Interviewer: How does a small helical binder grip an exposed sheet where greasy side chains lie among charged ones, beside an arginine-bearing loop? That is the problem at this site on a PaaI family thioesterase from Actinomycetota.

The target is: MSAVDDAVLARWNDCGWYGLTGLEVLSADEHGSRFRMTVGDAHLQAYGTAHGGSLAGLLDAAMGLAAIAAVDPDEGCATIEMKINFTAPVPPGEVLAQGRVLTLGRRIIVASAEATLPGGTVAAAAMGTFTRFMEAS

The starting 67-residue minibinder is: SNEEEEEFVDDLIDAAKVMFKHGQSFSTIKEIIKRLAGDDLSELISKAKDFEELIKILEEYKEKLSS

Co-folded model of the target and the binder:
Amino acid sequence: MSAVDDAVLARWNDCGWYGLTGLEVLSADEHGSRFRMTVGDAHLQAYGTAHGGSLAGLLDAAMGLAAIAAVDPDEGCATIEMKINFTAPVPPGEVLAQGRVLTLGRRIIVASAEATLPGGTVAAAAMGTFTRFMEAS
Amino acid sequence: SNEEEEEFVDDLIDAAKVMFKHGQSFSTIKEIIKRLAGDDLSELISKAKDFEELIKILEEYKEKLSS
Repeated sequence: MSAVDDAVLARWNDCGWYGLTGLEVLSADEHGSRFRMTVGDAHLQAYGTAHGGSLAGLLDAAMGLAAIAAVDPDEGCATIEMKINFTAPVPPGEVLAQGRVLTLGRRIIVASAEATLPGGTVAAAAMGTFTRFMEAS
Repeated sequence: SNEEEEEFVDDLIDAAKVMFKHGQSFSTIKEIIKRLAGDDLSELISKAKDFEELIKILEEYKEKLSS
């Protein structure tokens, strides 16, 4: 067990956006990120399943944190674009997401993420492009 | 410097290849790579008609930087 990893995890979860959206970081390291989103009434679209925007937020967070975990601590990352395929409806309850870096360039990061239901069904998949930059310069 | 620009062009090549491998359309890849590139390179990229030409343009541009 690494105390540094636990402290970093707690800091990432101390995020207003995650509090607003019901997102929780489960892990993040050089192999990727894992998130949980608890889908409640605030996430639902008119037909009683999670709004695509909430899944877009989950997948962007998963890809973005995977990118942040892969760069130096004094670097930032920002989303350039993402594409999402919605492949199954998401009912109220828990959704898991995994993000991973596909290329870690000097300025450009490509990442992917998948959201899965408890039974293992893929509900959405995304790929996106991110920039990295030095914040302290 | 030409070394820094070569490294950036390598980033563009790697990103384009990964996007293509994961099913992004050529038109989307071209738009993203064009937006990331500088003015001169962006104009060259605009001439690409498919993924193979896009990669060729980027590799040729990189070669000119190293000569």

Designer: Every structure and outcome here is a computer prediction, with nothing measured in the lab. Each step is compared with the parent, the best design so far.

Interviewer: What does L36→I do in the binder's second helix?

Designer: L36 rests against target I108. The modelled interface holds level, so the parent stays. I36 meets target T129 instead, apparently trading one contact for a comparable one.

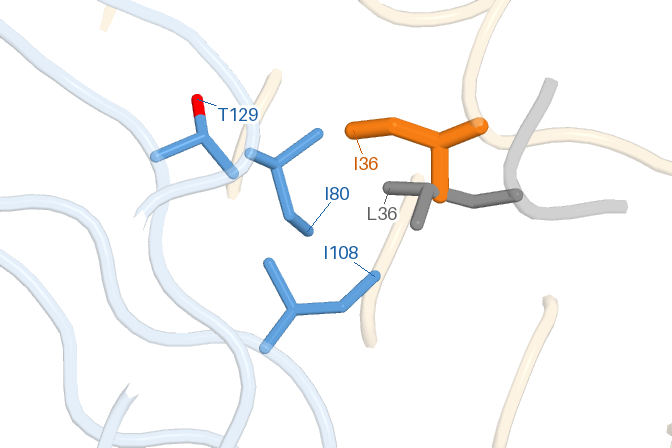
L36→I near target I80, I108 and T129, with the old side chain gray, the new one orange and target residues blue. Throughout, dashed lines are the polar contacts of just the one model drawn; only those that persist from model to model count as bonds in the text.

Interviewer: And K34→M, on the same helix?

Designer: K34 makes no lasting contact with the target. The change is computed to be favorable and enters the parent. Methionine makes none either, so contacts don't explain the gain.

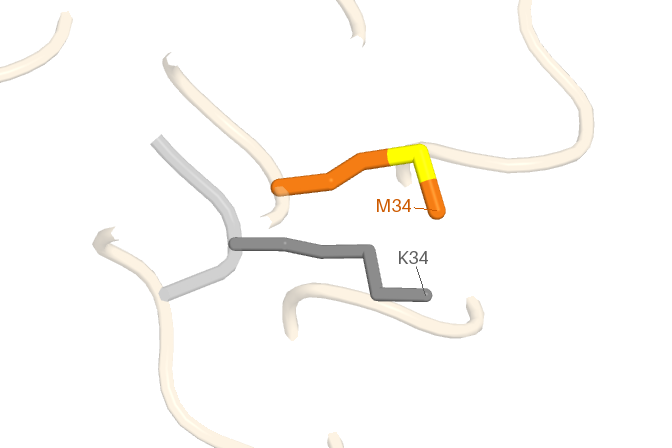
K34→M, with no target residue close enough to draw.

Interviewer: What about D11→R in the first helix?

Designer: D11 lies against target G105 and I108 and hydrogen-bonds to the backbone of R106, R107 and I108. The modelled interface deteriorates sharply. No reliable placement emerges, probably because arginine cannot accept hydrogen bonds from backbone NH groups and brings positive charge to a positive loop.

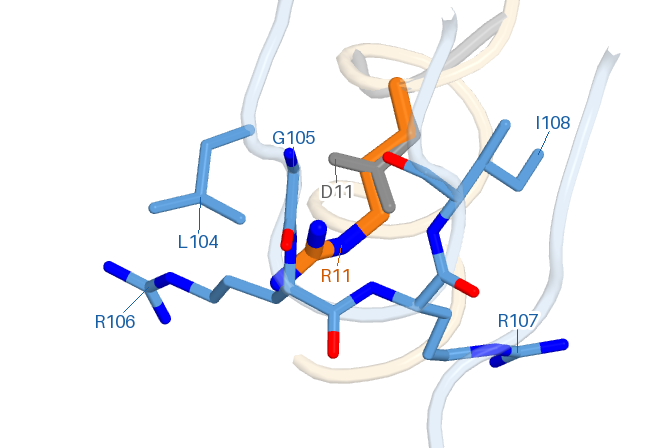
D11→R laid onto the earlier pose, beside target residues L104 through I108.

Interviewer: How does D11→Y + Q24→T fare?

Designer: D11 holds that loop, while Q24, in a binder loop, touches target M127. The pair is computed to be unfavorable. The binder sits differently, with Y11 against target P91 and P118, and T24 touching target Y47 and hydrogen-bonding to its backbone. Losing the aspartate may release the original pose, but neither change is isolated.

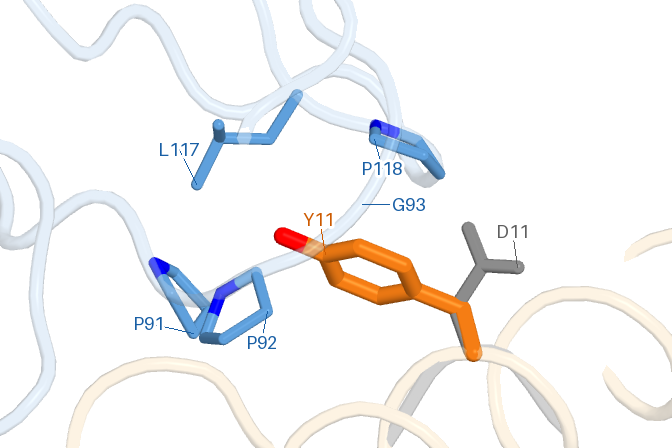
D11→Y with the old binder laid onto the new pose, near target P91, P92 and P118.

Interviewer: And D11→L + D14→A?

Designer: This replaces both the loop-binding aspartate and D14, which grazes target T103. The result is computed to be strongly unfavorable, with no dependable pose. Leucine's side chain cannot hydrogen-bond, a plausible cause, though the alanine may contribute.

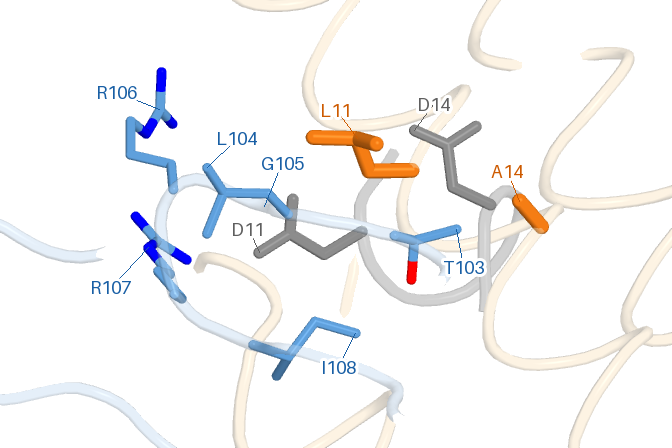
D11→L + D14→A beside target residues T103 through I108.

Interviewer: What happens with D11→E?

Designer: The carboxylate that meets the target backbone gains one carbon of reach, and the modelled interface deteriorates. E11 keeps those hydrogen bonds but leans on target G105 and R106, while binder V18 loses target V110. The extra length probably shifts the helix, so charge alone seems insufficient.

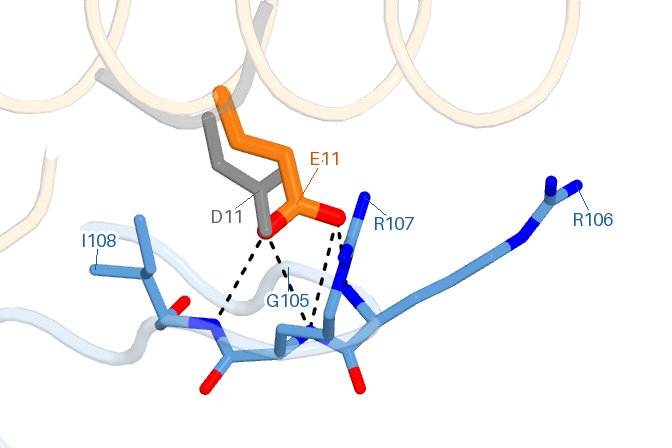
D11→E beside target G105, R106, R107 and I108.

Interviewer: Further along that helix, what does V18→Q do?

Designer: V18 nestles among target L102, T103 and V110. The modelled interface deteriorates severely, leaving the binder's position uncertain. A longer, polar side chain probably suits this largely nonpolar patch poorly.

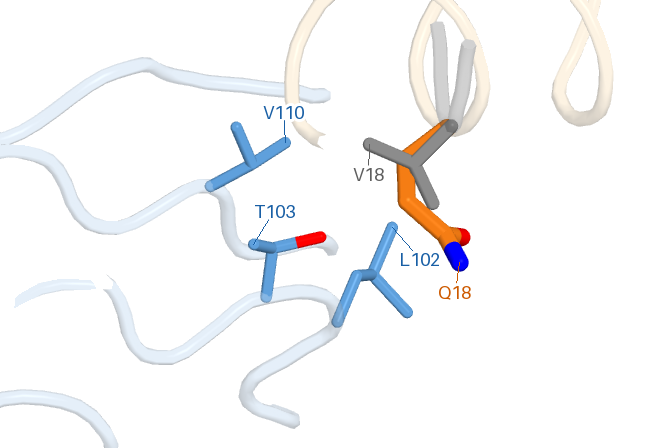
V18→Q near target L102, T103 and V110.

Interviewer: And F8→Y?

Designer: F8, in the first helix, lies against target R107 and I108. The prediction is essentially unchanged, and the parent keeps phenylalanine. Tyrosine retains both contacts, and a backbone hydrogen bond appears between binder E4 and target R107 without evident benefit.

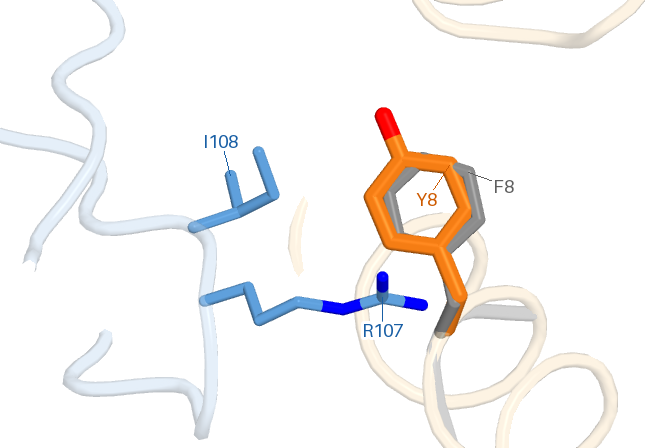
F8→Y beside target R107 and I108.

Interviewer: What about H22→N?

Designer: H22, late in the first helix, touches target L102 and M127. The change is computed to be neutral and isn't kept. Asparagine reaches only M127, suggesting that this position's contact with L102 is dispensable.

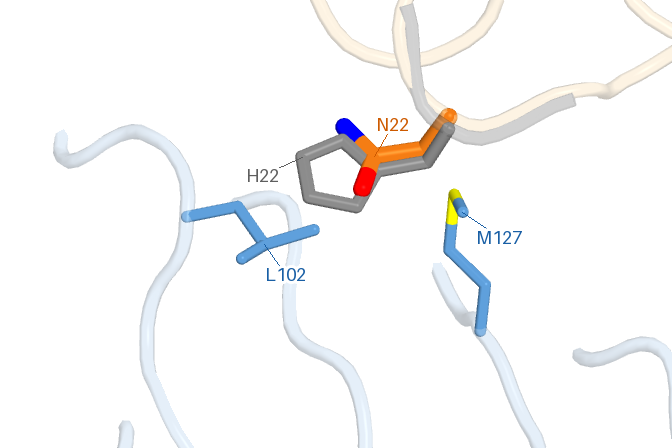
H22→N near target L102 and M127.

Interviewer: How does V18→K turn out?

Designer: It replaces the valine on target L102, T103 and V110, and is computed to be highly unfavorable. No convincing pose remains. As with glutamine, a long side chain with a water-loving tip probably fits badly where valine sits snugly.

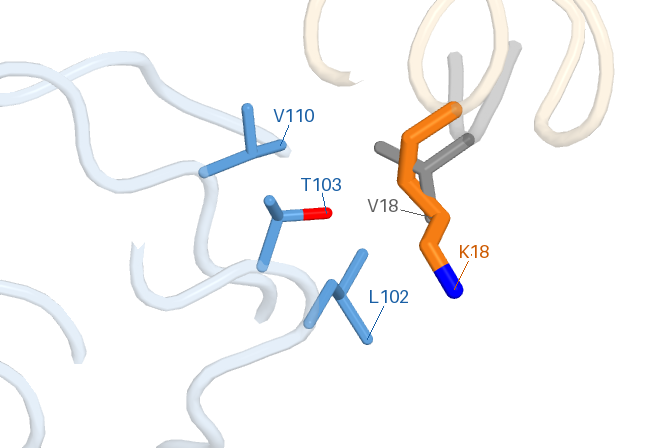
V18→K near target L102, T103 and V110.

Interviewer: And D14→N?

Designer: D14 only brushes target T103 from the first helix. The modelled interface stays about the same, so the parent stands. Asparagine brushes it too, and the charge here seems to matter little.

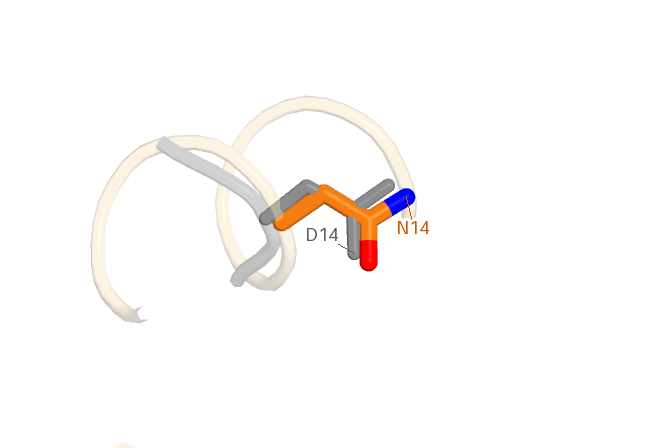
D14→N, with no target residue close enough to draw.

Interviewer: What comes of D11→Q + M19→Q?

Designer: D11 bonds to the target backbone, while M19 skims target V110, M127 and T129. The modelled interface deteriorates greatly, and the binder has no trustworthy placement. A longer, uncharged residue at position 11 is the likely cause, given the earlier variants, but the M19 change may share the blame.

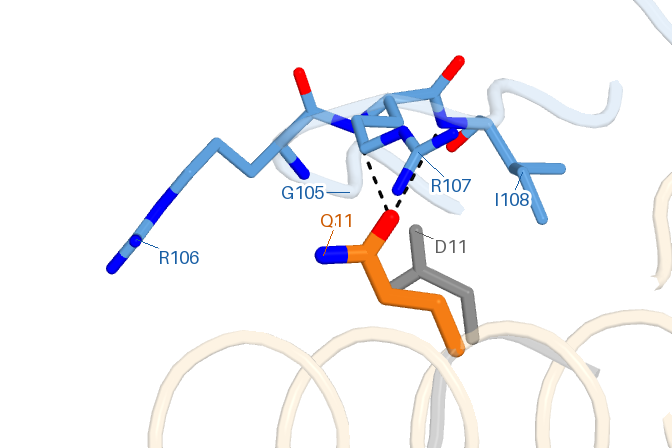
D11→Q beside target G105, R106, R107 and I108.

Interviewer: What does F8→L do?

Designer: It removes the ring lying against target R107 and I108. The modelled interface improves, and L8 joins M34 in the parent. Leucine touches only R107, and the backbone hydrogen bond between binder E4 and target R107 appears. Tyrosine gains that bond without benefit, so it cannot be the whole explanation. Perhaps a smaller side chain settles better beside the loop.

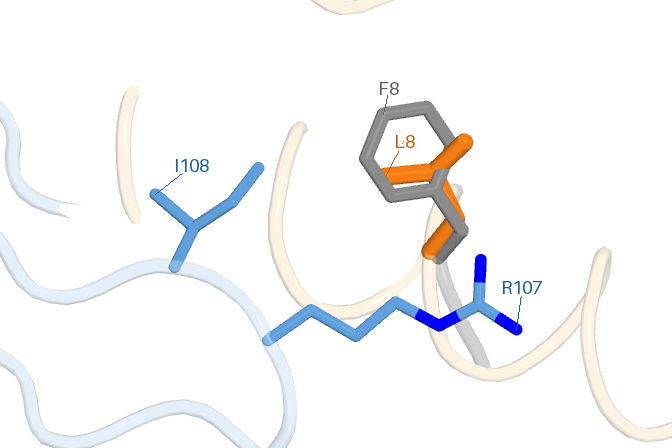
F8→L beside target R107 and I108.

Interviewer: And M19→F?

Designer: M19, on the first helix, has only glancing contact with target V110, M127 and T129. The computed outcome is level, so methionine stays. Phenylalanine presses on all three and binder L8 gains target I108, but binder Q24 loses target M127. The gains and loss may cancel.

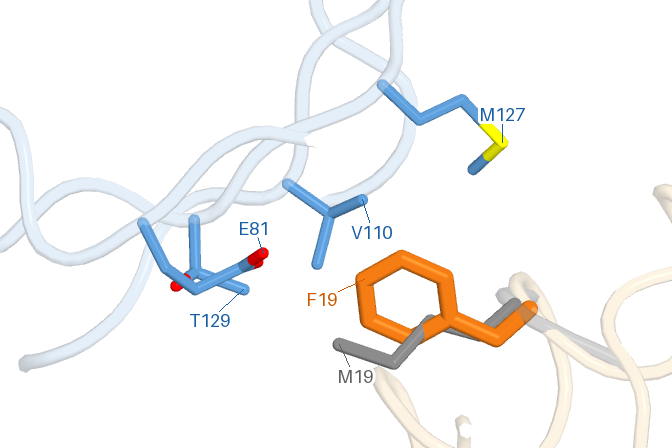
M19→F near target E81, V110, M127 and T129.

Interviewer: How about Q24→Y?

Designer: Q24 rests on target M127. The change is computed to be very unfavorable, with no well-defined pose. The previous step loses that contact at no net cost, so the trouble may be accommodating a bulky ring.

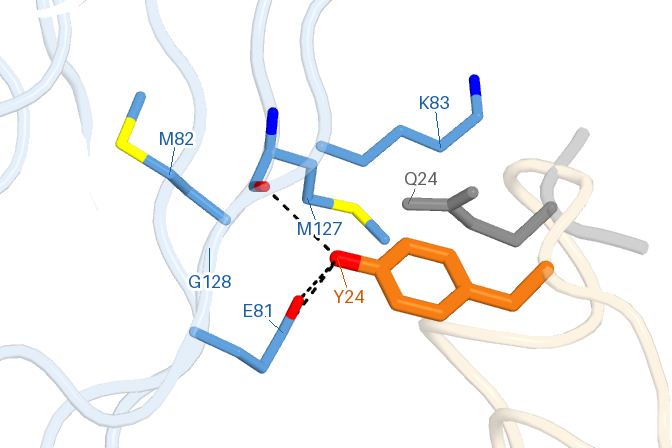
Q24→Y near target E81, K83 and M127.

Interviewer: And T28→N + R35→L?

Designer: Both old residues sit on the second helix, and neither touches the target consistently. The modelled interface improves, and the pair is carried forward. N28 lightly touches target K83, and L35 target I80. Pairing polar with charged and greasy with greasy makes chemical sense, but these contacts are faint and neither change can be credited alone.

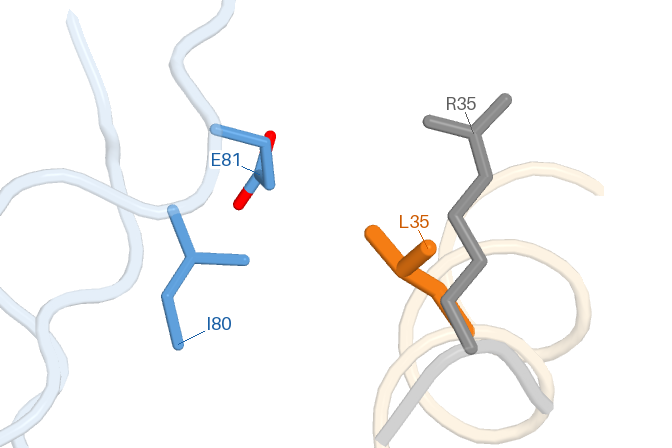
R35→L near target I80 and E81.

Interviewer: Which design comes out best overall?

Designer: The one carrying F8→L + T28→N + K34→M + R35→L. Its modelled interface improves greatly on the start, though the prediction is only moderately confident.

Its sequence is: SNEEEEELVDDLIDAAKVMFKHGQSFSNIKEIIMLLAGDDLSELISKAKDFEELIKILEEYKEKLSS

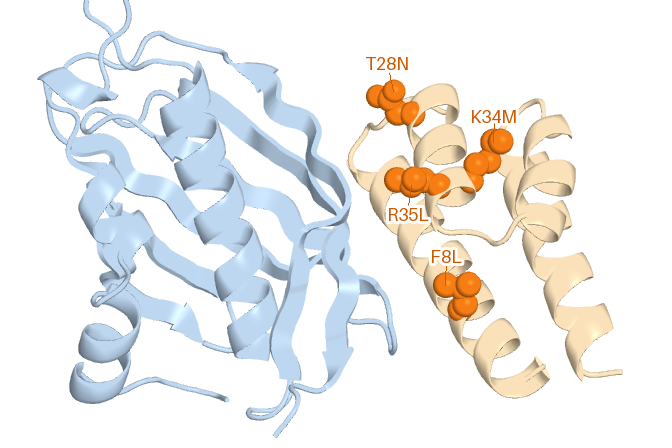
The final complex, with the target pale blue, the binder pale orange and side chains that differ from the start as orange spheres.

Interviewer: So what does this target want from a binder?

Designer: The predictions favor two anchors on the binder's first helix: aspartate at 11, bonding to the backbone of target R106 through I108, and compact, nonpolar valine at 18, against target L102, T103 and V110. They prefer leucine to an aromatic ring at binder position 8, and favor M34 and the N28 and L35 pair on the second helix. Binder E7 forms a salt bridge with target R106 and binder I32 touches target E81, though no step tests either. Binder positions 14, 19, 22 and 36 each tolerate the one substitution made there alone. The predictions argue against lengthening or neutralizing the aspartate at 11, putting long polar or charged side chains at 18, and placing tyrosine at 24.